Our target is a bacterial protein annotated as the N-methyl-D-aspartate receptor NMDAR2C subunit.

Here is its sequence, possibly a single domain: MIAIAHWQKTWQQLGAEGNVELYELICARYAEPHRRYHTLQHLNECFNHFEQIREQATHPPEVELAIWFHDAIYELASKDNEQKSAEWVRTSVIAHGLPEAIGDRVYSLIMATKHDAIPTSRDAEVLVDVDLGILAAEPERFDEYEQQVRAEYKWVPELIYRRERGKILKGLMGRSQIYSTPLFQDRYEAKARQNLIRSLTKLT

And here is the starting nanobody, numbered sequentially along the chain: QLQLVESGGGLVQAGGSMRLSCAASGSVRGFFLGWHRQAPGKQRELVAAILGGTTYYDDSVKGRFTISRDNTKNTVYLQMNSLKVEDTAVYYCARDTEDTPFFEYWGQGTQVTVSS

Computed backbone of the complex, before any changes:
């Protein structure tokens, strides 16, 4: 559940007191009127997915911090949202008086959430799997998620949207495994693939 | 140019079974493949699809129809069991392209007629 106490606990586990004004700013970003999927609901869903796999993270509070920030900058026509979000968390770690190495690791975790990126650490694998947890949602929530993503891209003509979205979904299904962690491969892989092929039939 | 050729259609009694085959002149491996049907006076509709090891079925045929493929023979199959009169249609095999997810390649179709 998204709350100031959860924000404070994340920072406390890293060795700092969470800045309240920053918390409010982060929440305001996830409440921006152009966001339909990339909202506080998405953030809460990511934390729920992370709780299932927390014990497999090397630095669980660093993964939590990455979750808080990973979509904090989300401009619909921008290609550098992840980089800007990663920079924001890195400067925030320094502003909290924490070691620069923590900021560098969390920066790298957020950069791994780019769909072209390949995770290079356990915590990057965990974060990317958590970010993709929506793919394994119950069909009603998955269909809602797809409507939310379409609505964020309502400015894109229908044929172009269908083509580009279909390429993304086909790319995911072309992997031998969608998820990197064994736990999510076991629990999520089959459900995700069923949701994805159903979506692909609607787009084509 | 990829060619798709369906076979195996014909006349069958309600409750019966039939297997359709679709021979491709090129690869089916890694492609999005579908069986569509068009009943008289109706629009063409997707019946079943396959991508990798994952299958999709329209609700009207779920549990009765099975899509499969043989990558070594470049062939797509549709096993149809417990056939109903409303399954009567021309059945088309389709494949997407390397560059787009859209069904761009279509066969000529094979007639399936289910008699009561």
């Amino acid at each position: 559940m998204i709350a100031i106490a959860h924000w404070q606990k994340t920072w406390q586990q890293l060795g700092a007191e969470g800045n309240v004004e920053l918390y409010e700013l982060i929440c305001a970003r996830y409440a921006e009127p152009h966001r339909r999927y990339h909202t506080l609901q998405h953030l809460n869903e990511c934390f729920n997915h992370f709780e299932q796999i927390r014990e497999q993270a090397t630095h669980p509070p660093e993964v939590e911090l990455a979750i808080w920030f990973h979509d904090a900058i989300y401009e619909l026509a921008s290609k550098d949202n992840e980089q800007k979000s990663a920079e924001w968390v890195r400067t925030s770690v320094i502003a909290h008086g924490l070691p620069e190495a923590i900021g560098d690791r969390v920066y790298s975790l957020i950069m791994a959430t780019k769909h072209d990126a390949i995770p290079t650490s356990r915590d990057a694998e965990v974060l990317v799997d958590v970010d993709l947890g929506i793919l394994a949602a119950e069909p009603e929530r998955f269909d809602e998620y797809e409507q939310q993503v379409r609505a964020e891209y309502k400015w894109v003509p229908e044929l172009i949207y269908r083509r580009e979205r279909g390429k993304i979904l086909k790319g995911l299904m072309g992997r031998s495994q969608i998820y990197s962690t064994p736990l999510f491969q076991d629990r999520y892989e089959a459900k995700a693939r069923q949701n994805l092929i159903r979506s692909l039939t609607k787009l084509t | 140019q990829l060619q798709l050729v369906e076979s195996g259609g014909g006349l069958v009694q309600a409750g019966g079974s039939m297997r359709l085959s679709c021979a491709a002149s090129g690869s089916v491996r890694g492609f999005f493949l579908g069986w569509h049907r068009q009943a008289p006076g109706k629009q063409r509709e997707l019946v079943a699809a396959i991508l990798g090891g994952t299958t999709y079925y329209d609700d009207s045929v779920k549990g009765r129809f099975t899509i499969s493929r043989d990558n070594t023979k470049n062939t797509v199959y549709l096993q149809m069991n417990s056939l109903k009169v409303e399954d009567t249609a021309v059945y088309y095999c389709a494949r997407d392209t390397e560059d787009t997810p859209f069904f761009e390649y279509w066969g000529q179709g094979t007639q399936v007629t289910v008699s009561s």

Every structure we discuss comes from a model, and every effect on binding is predicted from those structures rather than measured.

We begin with Thr54Phe, in the binder's CDR2. In the starting design, our first template, this threonine rests against the target's Met173, Arg193, Gln194 and Ile197. The swap is predicted to be very harmful. No reliable bound structure emerges, so we can only infer that a large, wholly nonpolar side chain is a poor match for this partly polar spot.

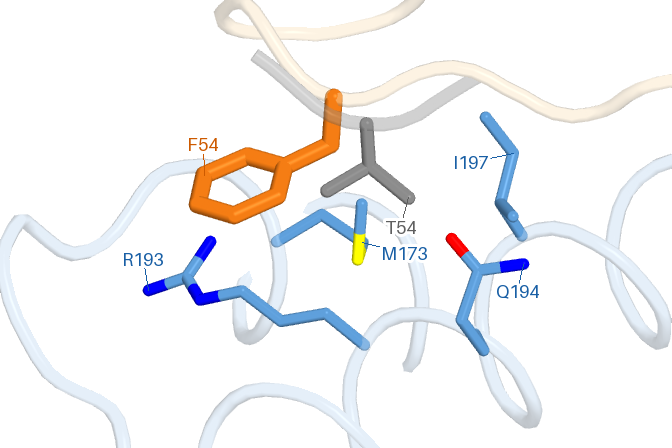
Thr54Phe beside target Met173, Arg193, Gln194 and Ile197, with the old side chain gray, the new one orange and the target's residues blue. Dashes in these pictures mark polar contacts in a single prediction; the text goes by what most predictions agree on, which may be fewer bonds.

Now take two CDR2 swaps together, Leu51Glu/Thr55Tyr. Leu51 lies against the target's Lys170 and Met173, while Thr55 has a backbone hydrogen bond with target Gln194. This variant is expected to reduce affinity sharply, and again the binder cannot be placed with confidence. Burying a charge beside methionine may be costly, but we cannot separate the two swaps.

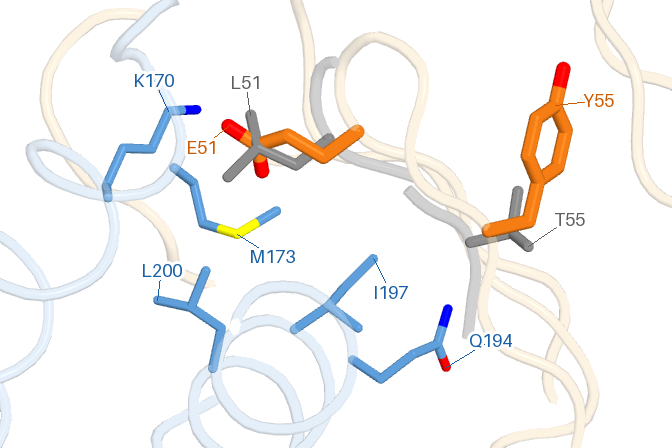
Leu51Glu/Thr55Tyr, with target Lys170, Met173, Gln194, Ile197 and Leu200.

One step along the loop, Tyr56Asn replaces a ring that covers Ile197, Arg198 and Thr201 on a target helix. The change is predicted to be harmful. Asparagine still reaches Ile197 and Thr201 but lets go of Arg198. A short polar amide probably offers too little nonpolar surface to this face of the helix.

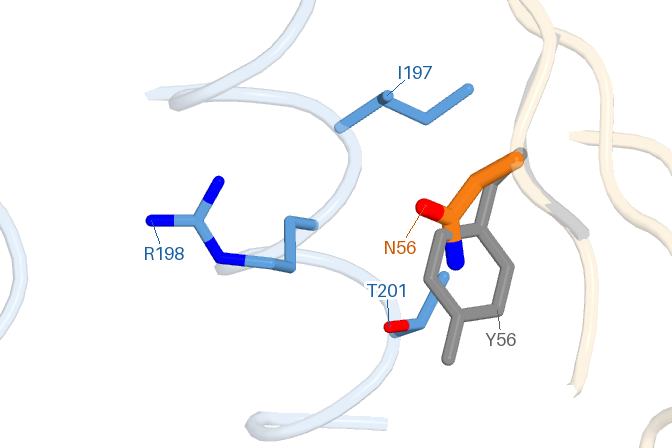
Tyr56Asn near the target's Ile197, Arg198 and Thr201.

Over in CDR1, Phe32Leu changes a residue that touches the target's Ile197, Leu200, Thr201 and Thr204. We expect it to reduce affinity greatly. Leucine only grazes Ile197 and Thr204, although the binder's Phe102 picks up target Leu203. With these neighbours around it, the smaller side chain seems to leave the patch poorly covered.

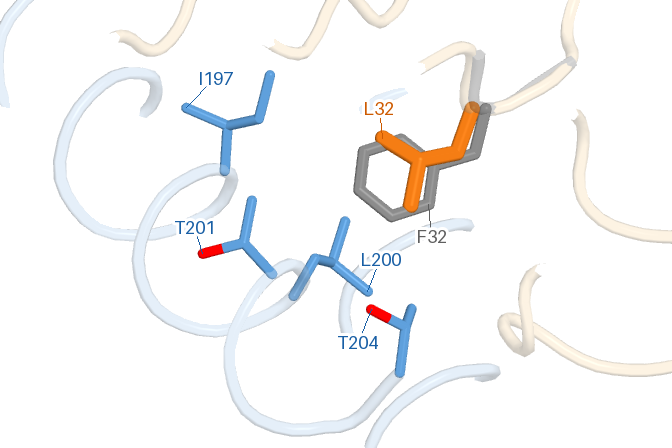
Phe32Leu and target residues Ile197, Leu200, Thr201 and Thr204.

What about Phe32Leu/Leu51Phe? The same ring comes off the target's Ile197, Leu200, Thr201 and Thr204, and a ring replaces the leucine beside target Lys170 and Met173. The pair is expected to enhance affinity, and it becomes the template.

Leu32 now meets target Leu200, and Phe51 keeps both of its predecessor's partners. This variant differs from the previous one only at position 51, so Phe51 is what turns the prediction around when Leu32 is present. Plausibly, its ring makes up for the hydrophobic bulk removed nearby.

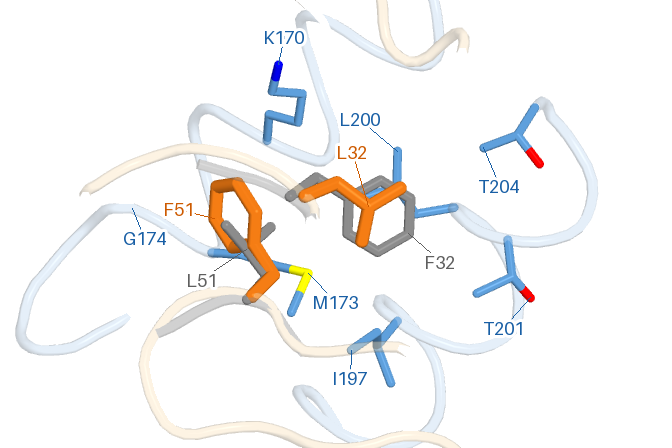
Phe32Leu/Leu51Phe among target Lys170, Met173, Gly174, Ile197, Leu200, Thr201 and Thr204.

On this template, Thr54 contacts the target's Met173, Arg193 and Ile197, and the swap is Thr54Asp. It is predicted to be harmless but no real gain, so threonine stays. Aspartate keeps those contacts and adds a salt bridge to Arg193, while the binder's Thr55 loses its backbone hydrogen bond with target Gln194. The gain and the loss may simply cancel.

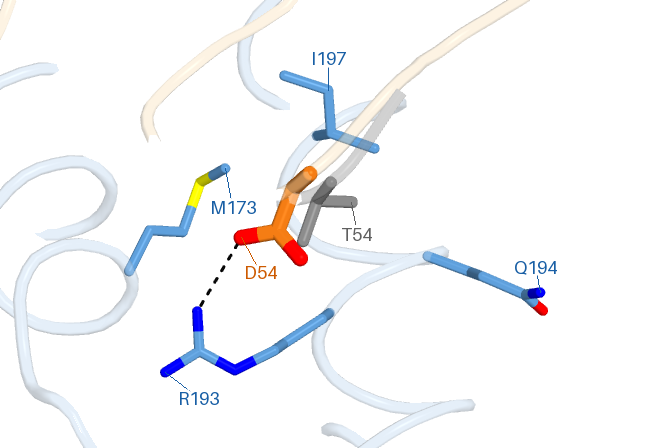
Thr54Asp with the target's Met173, Arg193, Gln194 and Ile197.

Gly30Asn takes us back to CDR1, to a glycine that only brushes target Lys170. This swap is predicted to be helpful, and we carry it forward. The asparagine has no consistent partner on the target, so contacts do not explain the result. Replacing a flexible glycine might steady the loop, but that is conjecture.

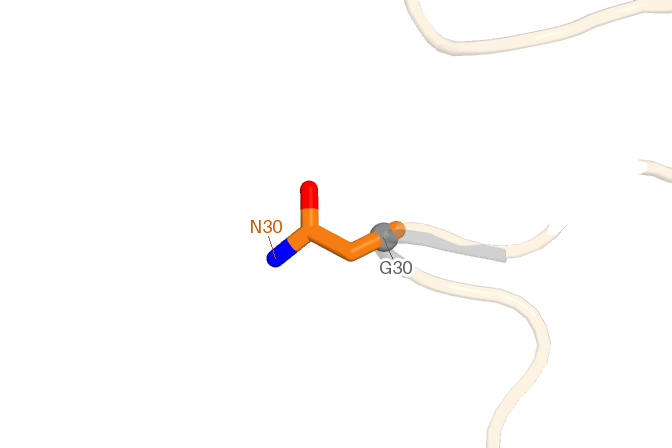
Gly30Asn, with no target residue close enough to be drawn.

In CDR3, Thr100 leans on the target's Arg163 and has a backbone hydrogen bond with its Lys170. Thr100Ser removes just a methyl group. That is expected to enhance affinity, so Ser100 joins Asn30, Leu32 and Phe51 in the template. Serine makes the same contacts as threonine, which leaves the reason open. Perhaps an unbranched side chain lets the loop settle more easily.

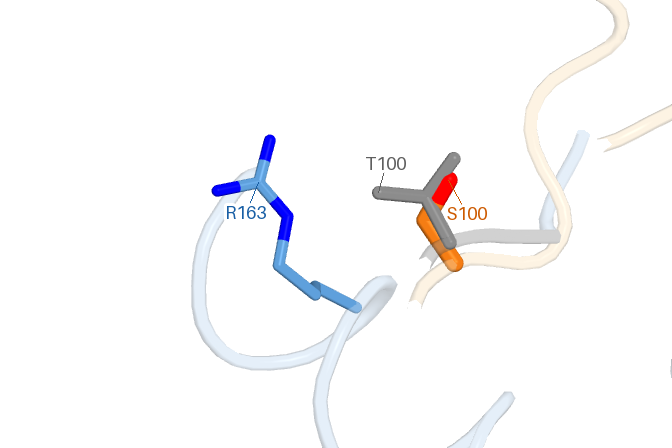
Thr100Ser next to target Arg163.

With Tyr56Ile, we return to the ring lying over the target's Ile197, Arg198 and Thr201. Predicted affinity is essentially unchanged, and the template keeps its tyrosine. Isoleucine holds Ile197 and Arg198 but not Thr201, while the binder's Phe51 and Pro101 both gain contact with target Leu200. Set beside the asparagine variant, this suggests that nonpolar bulk matters more here than the ring itself.

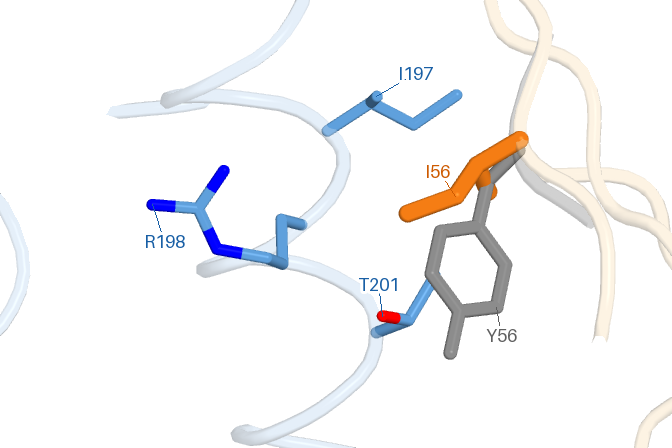
Tyr56Ile alongside target Ile197, Arg198 and Thr201.

Next is Phe51Lys, where the template's ring sits against target Lys170 and Met173. The swap is predicted to be severely harmful. There is no trustworthy complex to inspect, but the chemistry offers a likely reason: we lose a broad hydrophobic surface and bring a positive charge up to the target's own lysine.

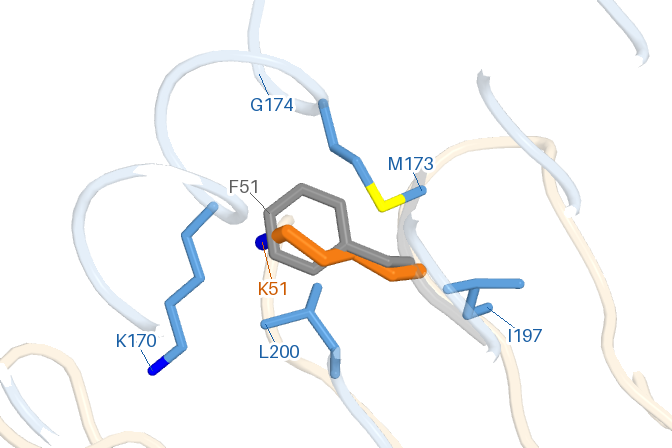
Phe51Lys with target Lys170, Met173, Gly174, Ile197 and Leu200.

Consider Leu32Phe/Thr54Tyr. In the current template, Leu32 touches the target's Ile197 and Leu200, and Thr54 touches its Met173, Arg193, Gln194 and Ile197. Together, the swaps are expected to reduce affinity.

Phe32 recovers target Thr201 and Thr204, but Tyr54 reaches toward target Ala190 and keeps only Arg193 of its old partners. The binder's Pro101 also loses target Leu203. Tyrosine may be too long for the threonine's niche, or the rings at 32 and 51 may crowd each other; this variant cannot tell us which.

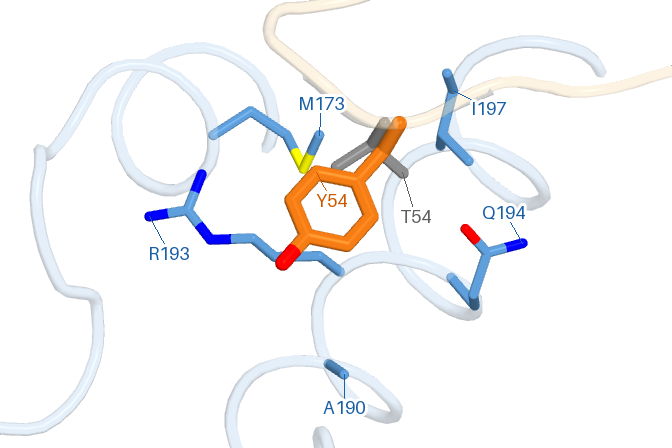
The Thr54Tyr swap, with target Met173, Ala190, Arg193, Gln194 and Ile197.

Thr54Leu puts an aliphatic side chain in that same niche among target Met173, Arg193, Gln194 and Ile197. A large reduction in affinity is expected. Leucine retains only Met173 and Arg193. The binder's Phe102 gains target Leu203, but its Thr55 and Ser100 lose their backbone hydrogen bonds with target Gln194 and Lys170. The extra bulk probably shifts the binder enough to be felt in CDR3.

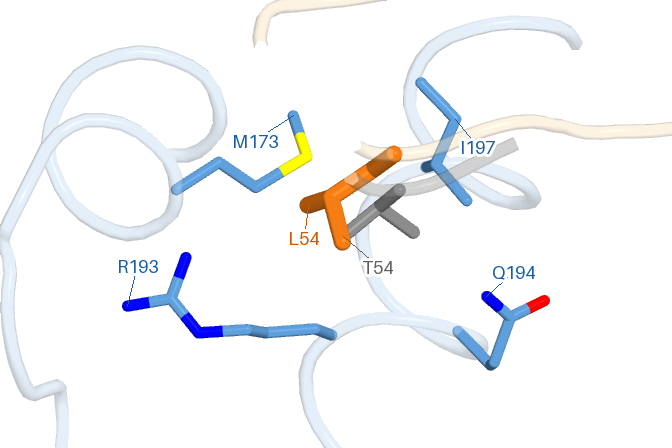
Thr54Leu amid the target's Met173, Arg193, Gln194 and Ile197.

Phe51Tyr adds a hydroxyl to the ring that contacts target Lys170 and Met173. It is predicted to be very harmful. Tyrosine keeps both partners, and the binder's Thr54 loses touch with target Gln194, which hardly accounts for so large an effect. One possibility is that the hydroxyl lands in tight, nonpolar surroundings with nothing to hydrogen-bond to.

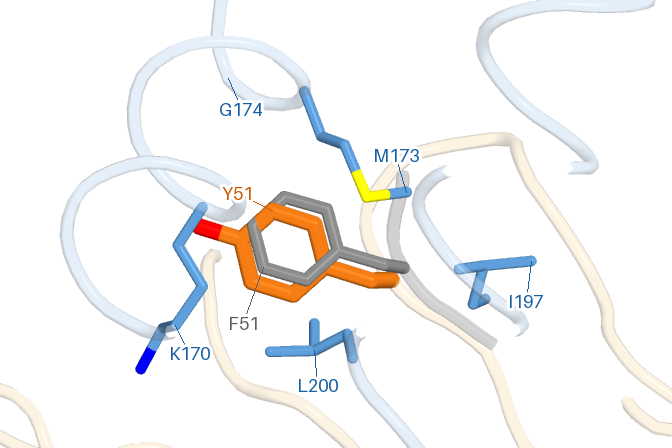
Phe51Tyr near target Lys170, Met173, Gly174, Ile197 and Leu200.

Leu32Ile/Tyr56Gln alters two residues facing the same target helix: Leu32 at Ile197 and Leu200, and Tyr56 at Ile197, Arg198 and Thr201. We expect this variant to reduce affinity steeply. The modelling finds no dependable binding arrangement. Glutamine may share asparagine's shortage of nonpolar surface at 56, though the different branching at 32 could also contribute.

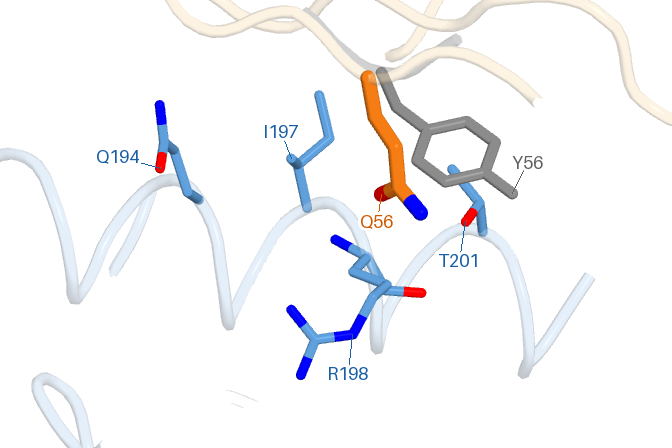
The Tyr56Gln swap, with target Gln194, Ile197, Arg198 and Thr201.

Thr54Ser/Asp99Ser pairs a CDR2 swap with one in CDR3. Thr54 sits among the target's Met173, Arg193, Gln194 and Ile197, whereas Asp99 only skims its Arg163 and Lys167. The combination is predicted to be harmful.

Ser54 holds only Ile197, and Ser99 stays as peripheral as the aspartate was. The binder also loses the backbone hydrogen bonds at Thr55 and Ser100, along with Pro101's contact with target Leu203. Serine may underfill the niche at 54, but removing a negative charge near basic target residues could matter too.

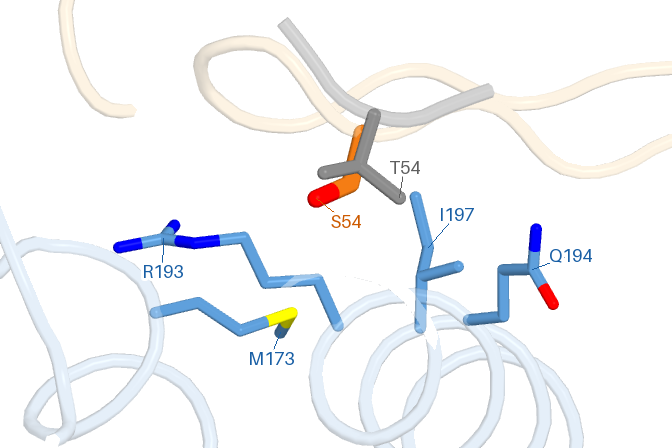
The Thr54Ser swap, with target Met173, Arg193, Gln194 and Ile197.

In Phe51Leu/Tyr56Asp, two CDR2 rings are replaced, the first on target Lys170 and Met173, the second on target Ile197, Arg198 and Thr201. This is expected to reduce affinity greatly. Leu51 gives up Lys170, Asp56 gives up Thr201, and the binder's Pro101 parts from target Leu203. The aspartate forms no salt bridge, even with Arg198 beside it. Lost hydrophobic coverage is the likely cause, and either swap or both could be responsible.

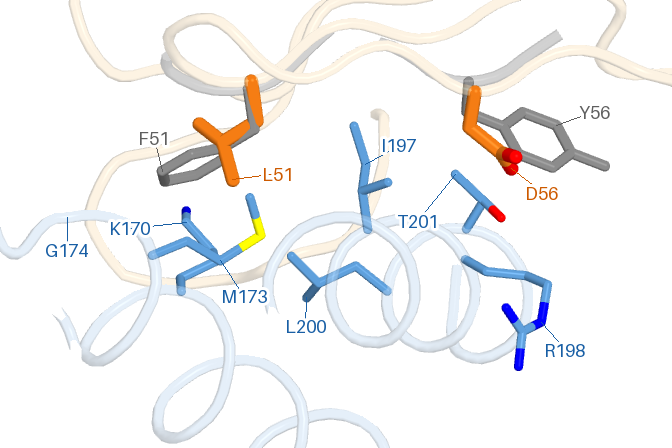
Phe51Leu/Tyr56Asp with target Lys170, Met173, Gly174, Ile197, Arg198, Leu200 and Thr201.

Thr97Asp places an acid at a CDR3 position that has a backbone hydrogen bond with target Lys170. The prediction is that it is highly harmful. The hydrogen bond survives, no salt bridge is added, and the binder's Pro101 loses target Leu203. Those changes explain little. Since the binder's Asp96 already pairs with Lys170, another charge in this acidic loop may mostly add internal repulsion.

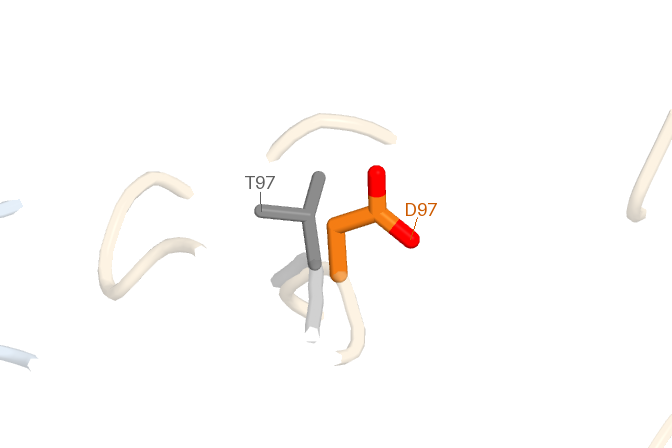
Thr97Asp, with no target residue near enough to be shown.

Thr55Trp changes the CDR2 residue whose link to the target is a backbone hydrogen bond with Gln194. The swap is expected to reduce affinity. Tryptophan preserves that bond and finds no new partner, so the contacts give no clear cause. The large ring may just be left exposed, or may disturb the loop's shape.

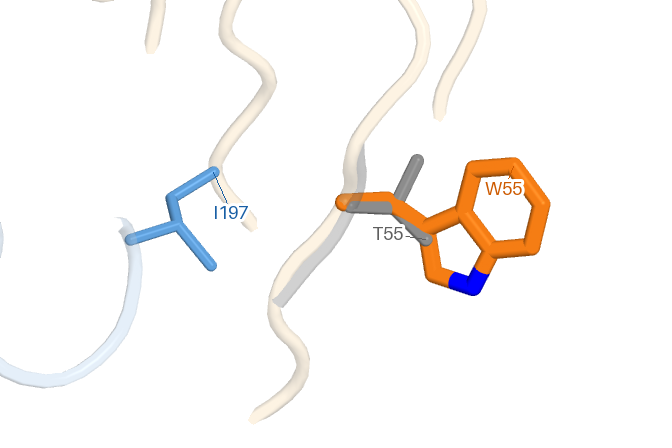
Tryptophan replacing threonine at binder position 55, near target Ile197.

That leaves the template carrying Gly30Asn/Phe32Leu/Leu51Phe/Thr100Ser as the best design overall. Its interface is modelled with confidence, and together these swaps are expected to enhance affinity greatly over the starting nanobody.

Here is its sequence: QLQLVESGGGLVQAGGSMRLSCAASGSVRNFLLGWHRQAPGKQRELVAAIFGGTTYYDDSVKGRFTISRDNTKNTVYLQMNSLKVEDTAVYYCARDTEDSPFFEYWGQGTQVTVSS

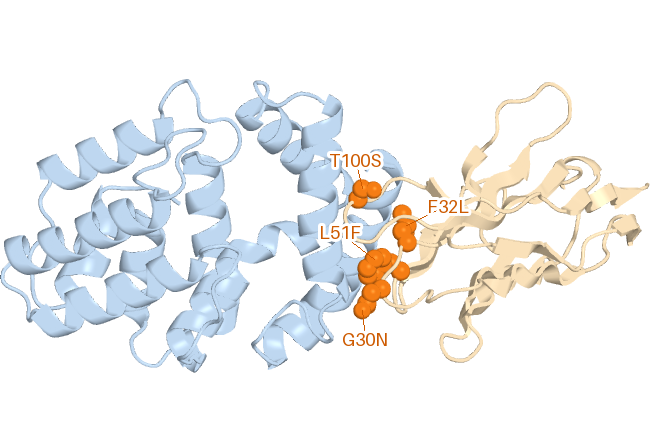
The whole final complex, with the target pale blue, the binder pale orange and the side chains that differ from the start as orange spheres.

So what does this target want from a binder? The predictions favor well-fitted hydrophobic cover over its helical surface around Met173, Ile197 and Leu200. On the binder, that means phenylalanine at 51 together with leucine at 32, a leucine that fares badly without that ring. Position 56 calls for substantial nonpolar surface, from tyrosine or isoleucine. Position 54 favors a compact polar residue, threonine or aspartate.

Around that core, the favored design keeps Thr55 hydrogen-bonded to target Gln194 and framework Leu46 against target Thr201. CDR3 holds target Lys170 through a salt bridge from Asp96 and backbone hydrogen bonds at Thr97 and Ser100. Its Pro101, Phe102 and Phe103 cover the target's Leu159, Arg162, Arg163, Gly166, Leu203 and Thr204, though no variant tests replacements for them. Serine at 100 and asparagine at 30 are preferred for reasons the contacts do not reveal.

The predictions argue against a charge or a hydroxyl at binder position 51, bulky hydrophobic residues at 54, tryptophan at 55, small polar residues at 56 and aspartate at 97. And although this site is rich in lysine and arginine, no variant that adds an acid improves predicted affinity, so look to shape and hydrophobic fit before adding charge.